A minibinder against 4-oxalocrotonate tautomerase

The starting design was a 64-residue helical minibinder that lay with its first and third helices against a largely helical face of bacterial 4-oxalocrotonate tautomerase. All structures and binding outcomes here were computed, and none came from an assay.

Target sequence: MPHLQFDINRKASSEDKIFFNEKIKALFSEVMGTGKDHISVSIREHDTYNLFIGRVEDNKEGVALVNADIREGRELIQRRSLALGFMGIIYDIWGIPHQNIYVTFTEHKGEDFHLHERYLASWQDGEDPLSD

Starting binder: SLSPDEQRLFRLLAKLGQGELTDAEYEEQMALIRKLYPNKKPADSYQAQVREIFEGYKAAEAAQ

In silico complex, binder last:
């Protein structure tokens, strides 16, 4: 049950953002080995000069910040691979150069994730996808 | 919707993240990145990061 938060200093059409959501869910599901039903995506679009990354000298190039709130128990190389996928999709939709995209992961115990029906356990290899 | 090339890229990213990417699949991923990101600078950046991850885990495997 991840919560994926995207802060971006460019605007896209509603149609492009719907596609972004579908691609992010497909990417996360494939790389992290989970079903799509409980993948949540937040998109926050900012004006050009409301979001900064220190090394980006020309904000007109675009910048993006990602925070991925995920269950603990996955490997570092999975998170690195996922970050590359995020950068690619953000570039595809908003045209933001990969070097202008920073990704942070925040890992939580599974029991700190709650939906109406239950709380989760921490991730383990071979876990079935969430169904509800 | 997700194209077949994008589906394959995501599958290869999954294998990269599991340390299961073969040499042939690595070359396929590099070619697919060039195909999907035709602008030189974004493609170069993407390929460089994939290479770093791949070479890093391959070096760690060889040391075991």
């Amino acid at each position: 049950m991840p919560h994926l938060q995207f802060d971006i200093n460019r605007k896209a059409s509603s149609e492009d953002k719907i596609f972004f959501n579908e691609k992010i869910k497909a990417l996360f599901s494939e790389v992290m080995g989970t079903g799509k039903d409980h993948i949540s995506v937040s998109i926050r679009e900012h004006d050009t000069y409301n979001l900064f990354i220190g090394r980006v000298e020309d904000n007109k190039e675009g910048v993006a910040l990602v925070n991925a709130d995920i269950r603990e128990g996955r490997e570092l190389i999975q998170r690195r691979s996922l970050a590359l996928g995020f950068m690619g999709i953000i570039y595809d939709i908003w045209g933001i150069p990969h070097q202008n995209i920073y990704v942070t992961f925040t890992e939580h115990k599974g029991e700190d994730f709650h939906l109406h029906e239950r709380y989760l356990a921490s991730w383990q290899d071979g876990e079935d996808p969430l169904s509800d | 919707s997700l194209s077949p090339d994008e589906q394959r890229l995501f599958r290869l990213l999954a294998k990269l993240g599991q340390g299961e990417l073969t040499d042939a699949e690595y070359e396929e991923q590099m070619a697919l990145i060039r195909k999907l990101y035709p602008n030189k600078k974004p493609a170069d950046s993407y390929q460089a990061q994939v290479r770093e991850i791949f070479e890093g885990y391959k070096a760690a495997e060889a040391a075991q």

On the binder's first helix, F10 sat among target A26, L27, E30 and I89, flanked by salt bridges from E6 to target K23 and from R11 to target E30. Farther along, the backbones of binder L13 and G17 hydrogen-bonded to target S81 and Q78. A binder loop brought Y37 and N39 to target Y91, and the third helix covered target R80, L84 and H98. This was the first working design, and only a step that improved on it would replace it.

The first step combined F10→V and R11→N in the binder's first helix. Its predicted effect was to reduce binding. Valine has much less reach than the phenylalanine that lay against target L27 and I89, and neutral asparagine cannot form the salt bridge to target E30. Either loss could have mattered, but the edits came together and the variant could not be placed reliably. Neither was kept.

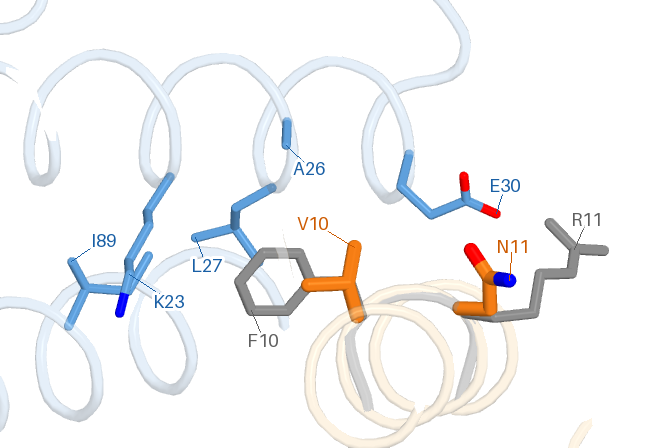
F10→V and R11→N laid onto the earlier pose near target K23, A26, L27, E30 and I89, with old side chains gray, new ones orange and target residues blue. Each close-up shows one of several predicted models, with close polar atoms joined by dashes; a bond that most other predictions lack is treated as absent in the text.

With G19→E in place, the binder was predicted to hold the target more loosely. This loop glycine had only grazed target I77, and the variant had no dependable pose, so the contacts offered little explanation. The turn may have needed a backbone conformation that glycine adopts more easily than other residues.

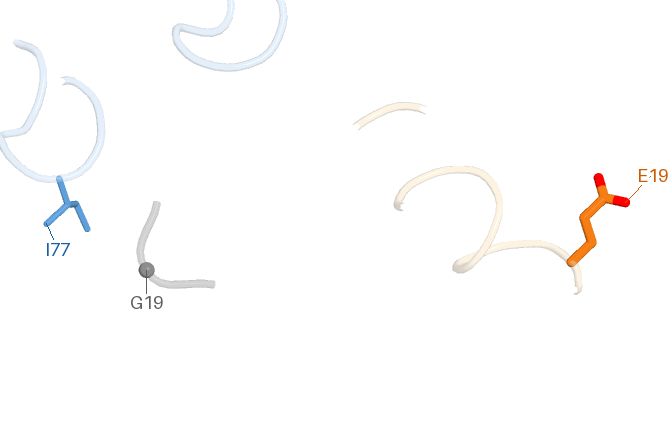
G19→E laid onto the earlier pose beside target I77.

F10→L and G19→F together appeared to impair modelled binding. Leucine kept position 10 hydrophobic but gave up the broad ring that met target A26, L27, E30 and I89, while phenylalanine put bulk into the loop near target I77. With the variant's placement uncertain, the cost could not be assigned to either edit.

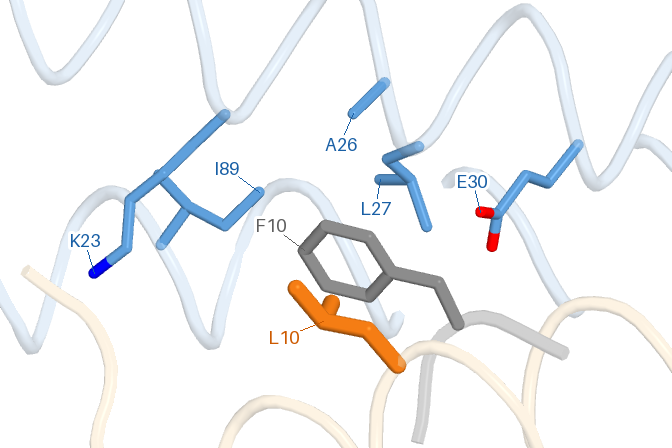
F10→L with target K23, A26, L27, E30 and I89.

What Y46→I did, relative to the working design, was reduce predicted binding. The tyrosine had reached from the third helix to target L84 and H98. A shorter, beta-branched isoleucine would probably struggle to span both, although no trustworthy pose emerged to show this.

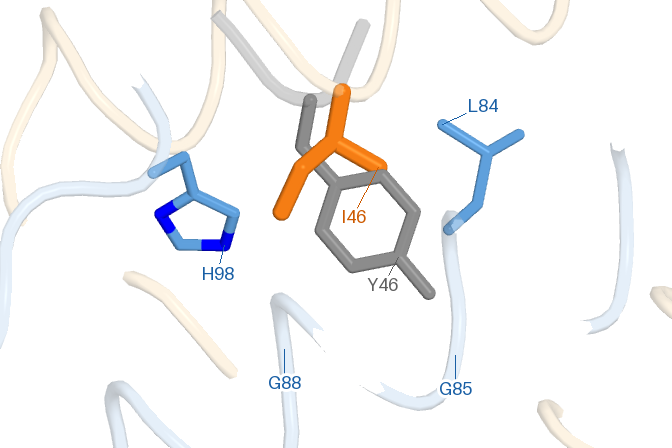
Y46→I with target L84, G85, G88 and H98.

Once L2→I was made, the binder was predicted to bind far more tightly. In the binder's N-terminal loop, leucine had rested on target K23, whereas isoleucine touched both E22 and K23. Branching closer to the backbone may have fitted the aliphatic stems of those charged residues better. Binder R11 also stopped packing against target E30, though it kept the salt bridge, and these small shifts hardly explained so large a gain. This variant became the working design.

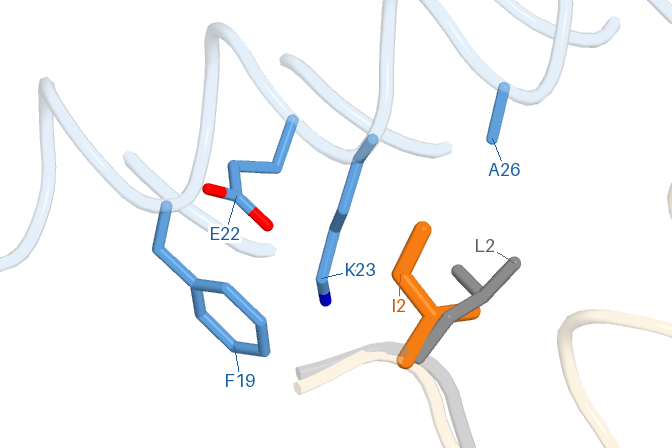
L2→I with target F19, E22, K23 and A26.

Q49→E, in the third helix, appeared to have essentially no effect on predicted binding. Glutamate kept the glutamine's contact with target L84 and added a salt bridge to target R80, while binder I53 lost contact with L84. That arginine already had a partner in binder E52, so a second carboxylate may have earned little more than it cost to desolvate. The working design kept Q49.

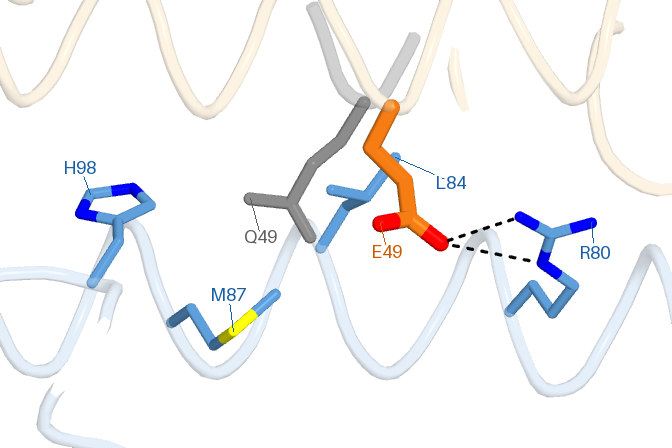
Q49→E with target R80, L84, M87 and H98.

The computed effect of R11→F was to reduce binding sharply. Arginine had paired with target E30, and a phenyl ring offers a carboxylate neither an opposite charge nor a conventional hydrogen bond. Loss of that pairing was the likely cause, though the variant settled into no reliable pose.

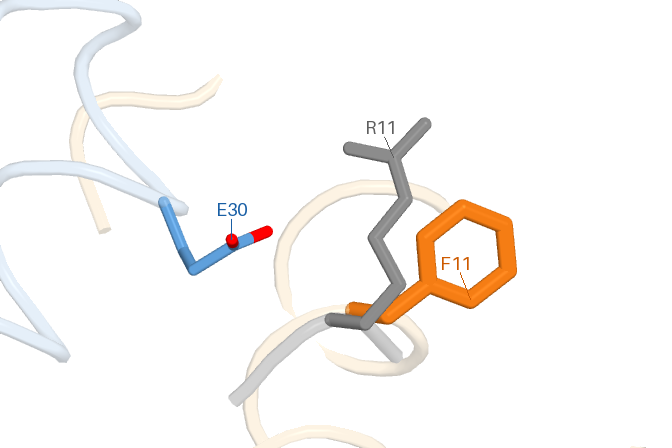
R11→F laid onto the earlier pose beside target E30.

Carrying F10→N, the binder was expected to bind more loosely. In the working design the ring touched target K23, A26, L27, E30 and I89, but asparagine reached only L27 and E30. New packing of binder I2 on target A26 and binder R11 on target E30 did not make up the difference. A small polar amide seemed a poor cover for this largely nonpolar patch.

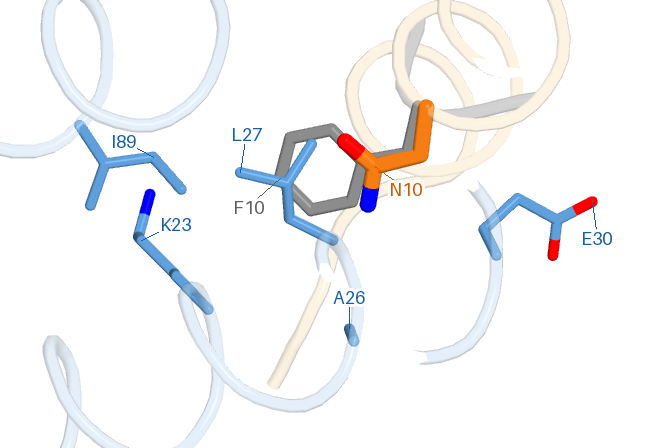
F10→N with target K23, A26, L27, E30 and I89.

R11→E appeared to impair modelled binding severely. It replaced the positive partner of target E30 with a like charge, and the binder could no longer be positioned with confidence. Repulsion may have contributed, but since neutral phenylalanine had also fared badly, the simplest reading was that both variants missed the arginine's salt bridge.

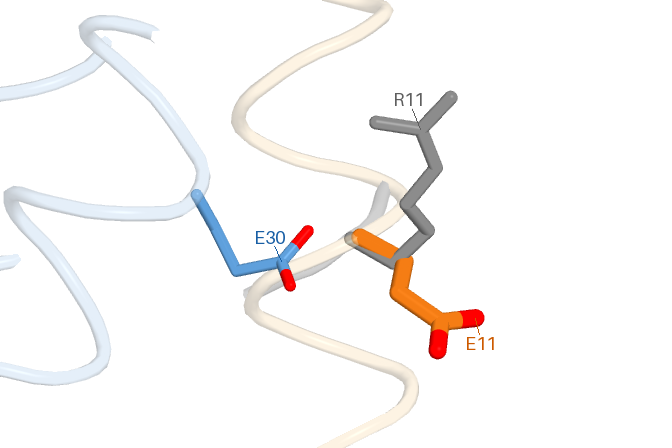
R11→E laid onto the earlier pose beside target E30.

What L16→A did to predicted binding was reduce it greatly. This first-helix leucine had only brushed target I77 and S81, and the variant had no convincing pose, so direct contacts did not account for the result. The leucine may have supported the binder's own fold, holding its neighbours L13 and G17 where their backbones could meet the target.

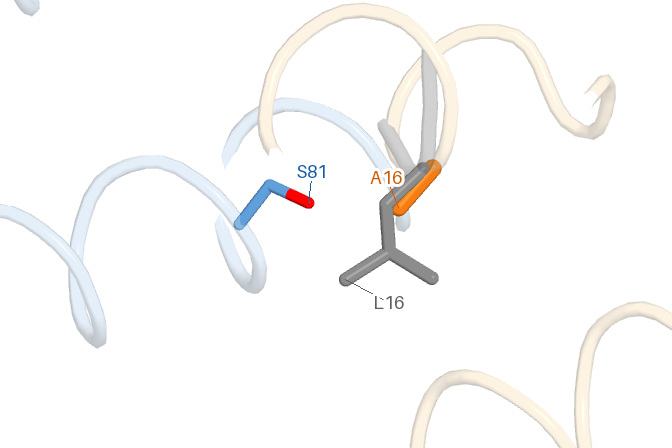
L16→A with target S81.

With I53→G in place, the binder was predicted to bind far more loosely. Isoleucine had packed against target R80 and L84, whereas glycine made no lasting contact. The changes spread: hydrogen bonds from binder G17, Y37 and N39 to target Q78, G88 and Y91, respectively, disappeared, although binder Y46 gained one to the backbone of target L84. Glycine removes packing and tends to destabilize helices, so the binder may have shifted as a whole.

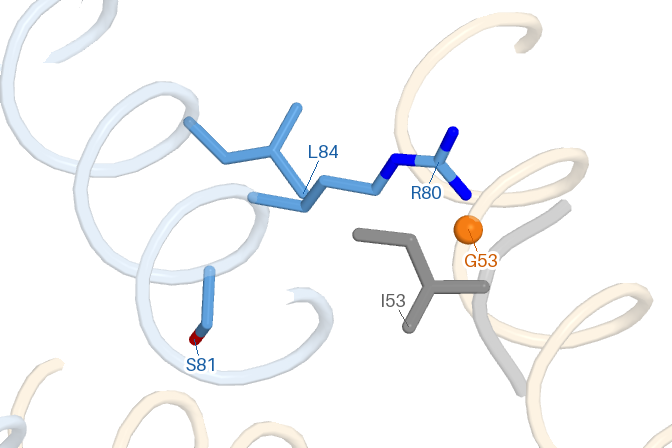
I53→G with target R80, S81 and L84.

Q7→R and P42→F together appeared to improve predicted binding greatly. Proline, early in the third helix, had touched only target Y91, while phenylalanine spread across G88, Y91, P97 and H98. Nearby, binder Y37 gained packing on target D92 and binder S45 hydrogen-bonded to target H98. Binder R11 packed on target E30 again. Against this, the links from binder N39, E52 and I53 to target Y91, R80 and L84, respectively, were lost.

At binder position 7, glutamine had made no stable contact, and arginine merely came near the like charge of target K36. The new ring was therefore the more plausible source of the gain, though neither edit was tried alone. Both joined I2 in the working design.

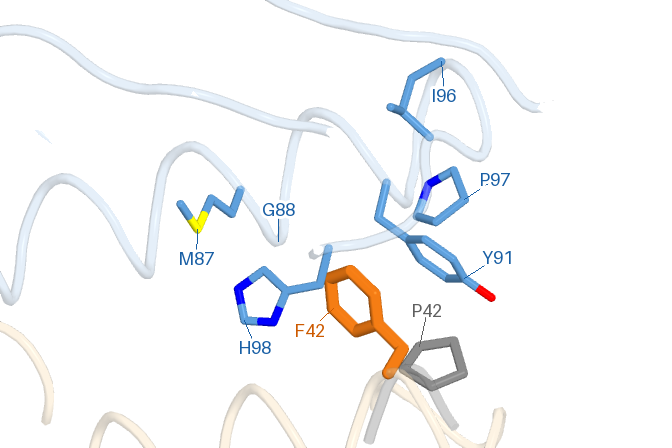
P42→F with target M87, G88, Y91, I96, P97 and H98.

The joint effect of the loop edits Y37→V and N39→L was to reduce computed binding steeply. Tyrosine had packed against target G88, Y91 and D92 and hydrogen-bonded to both D92 and the G88 backbone. Valine kept none of this. Leucine lay more fully on target Y91 than asparagine had, and binder E52 regained its salt bridge, but binder S45 let go of target H98. Losing the tyrosine probably dominated, although the paired edits left that unproven.

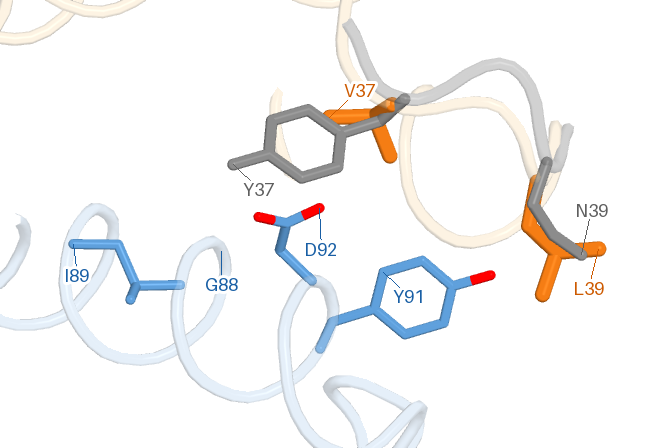
Y37→V and N39→L with target G88, I89, Y91 and D92.

Once A14→R and G17→A were introduced, the binder was modelled as binding much more weakly. Arginine retained the alanine's contacts with target E30 and V31 and added a salt bridge to E30. At position 17, alanine touched target Q78, but the glycine's backbone-to-backbone hydrogen bond was gone, as was the bond from binder Y37 to target G88. Added bulk at either site may have eased the first helix away from a close fit.

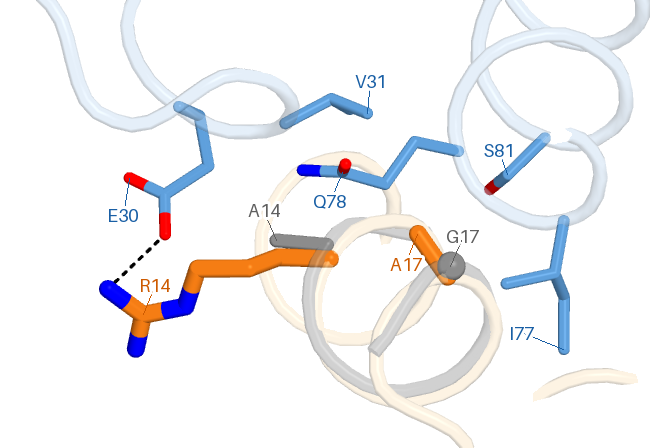
A14→R and G17→A with target E30, V31, I77, Q78 and S81.

F42→L appeared to impair predicted binding badly. Leucine still met target Y91 and H98 but no longer G88 or P97. Binder S45 lost its hold on target H98, while binder Y46 and E52 recovered contacts with target H98 and R80. This single edit showed that F42 mattered in the working design, and suggested that the site needed the breadth of a flat ring as well as hydrophobicity.

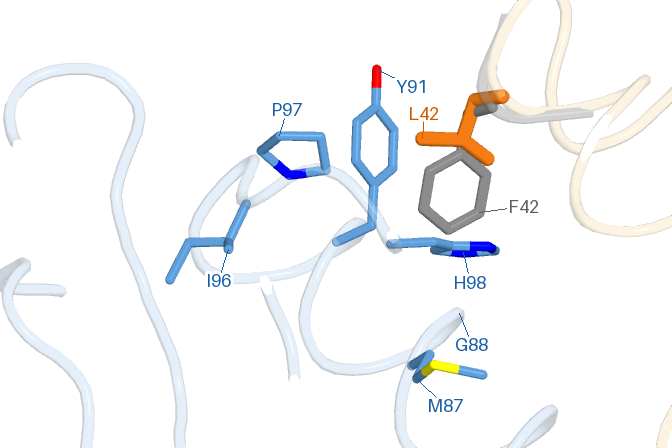
F42→L with target M87, G88, Y91, I96, P97 and H98.

What F42→D did was cut predicted binding heavily. Aspartate touched target P97 and H98 and hydrogen-bonded to the H98 backbone, but gave up G88 and Y91. Binder Y37 also lost its bond to target G88 and its packing on D92. A new hydrogen bond was presumably poor payment for removing the ring and putting a charge in its place.

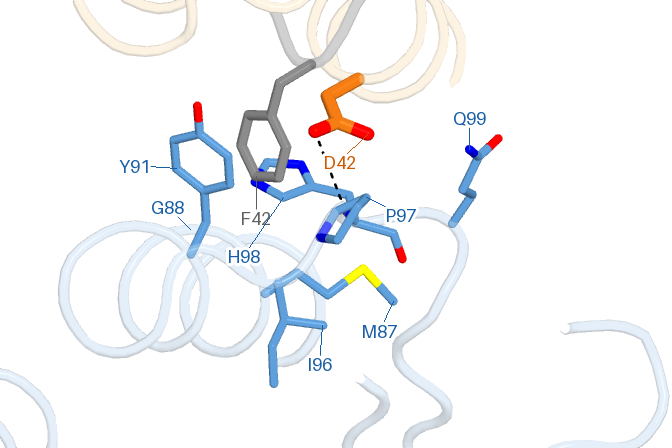
F42→D with target M87, G88, Y91, I96, P97, H98 and Q99.

With L13→T and Y37→H, the binder was expected to bind far more loosely. L13 had bonded to target S81 through its backbone, which threonine could do in principle, though it is less suited to a helix. Histidine is shorter than tyrosine and may not have reproduced the hydrogen bonds to target G88 and D92. There was no reliable pose to help separate these possibilities.

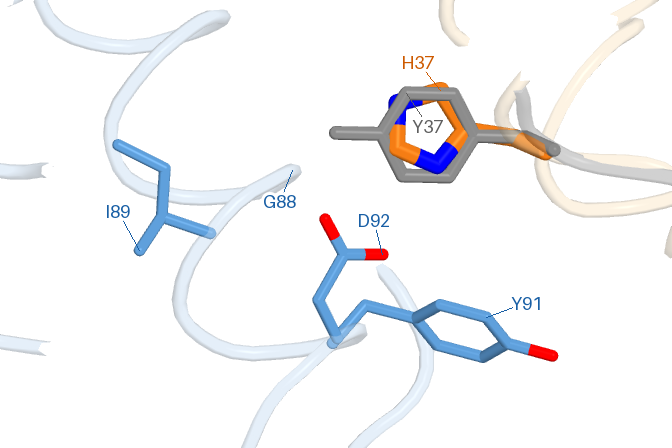
Y37→H with target G88, I89, Y91 and D92.

F10→L with F42→Y appeared to impair computed binding severely. Leucine kept target A26, L27 and E30 but fell short of I89. Tyrosine hydrogen-bonded to the backbones of target M87 and G88 and stayed on Y91 and H98, but lost the packing on G88 and P97, perhaps because satisfying its hydroxyl displaced the ring. Either edit could have been responsible, and neither was carried forward.

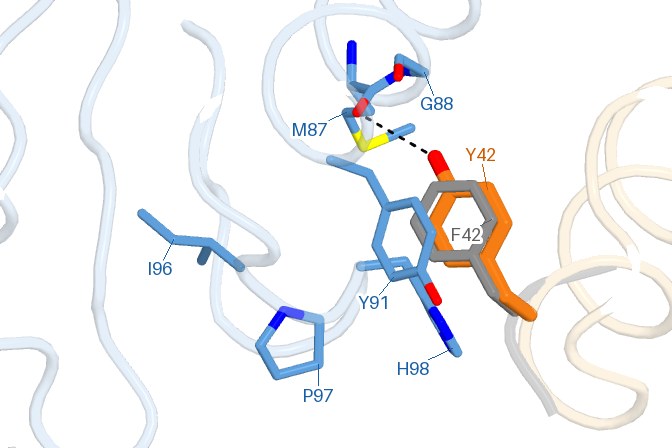
F42→Y with target M87, G88, Y91, I96, P97 and H98.

The best design overall carried L2→I, Q7→R and P42→F. It was predicted to bind far better than the start, with a confidently modelled interface.

Final binder: SISPDERRLFRLLAKLGQGELTDAEYEEQMALIRKLYPNKKFADSYQAQVREIFEGYKAAEAAQ

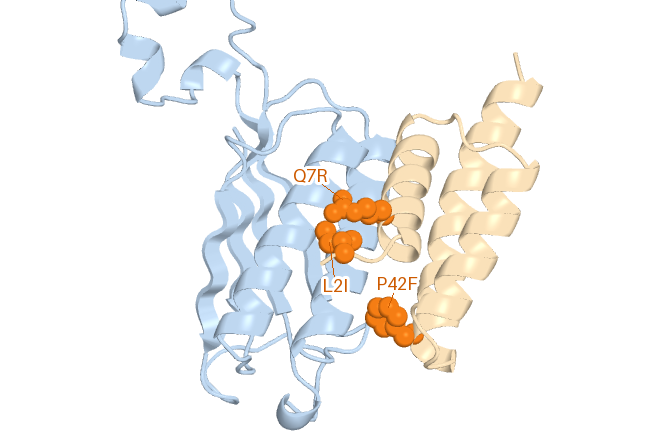
The whole final complex, with the target pale blue, the binder pale orange and the side chains changed from the start as orange spheres.

The predictions favored a binder with two phenylalanine anchors, F10 against target A26, L27 and I89, and F42 across target G88, Y91, P97 and H98. Around them they favored arginine at binder position 11 to pair with target E30, tyrosine at 37 to bond with target G88 and D92, and the substantial side chains of Y46 and I53 over the target helix bearing R80 and L84. Isoleucine was preferred to leucine at binder position 2, while the contribution of R7 remained unresolved.

They also favored keeping binder L16 and G19, despite their slight contacts, and leaving A14 and G17 small, though those two were only changed together. The things to avoid were shrinking the anchors or making them polar, removing the positive charge at 11, and putting glycine at 53. Extra salt bridges and hydrogen bonds brought no predicted benefit by themselves when existing packing or backbone bonds were given up for them.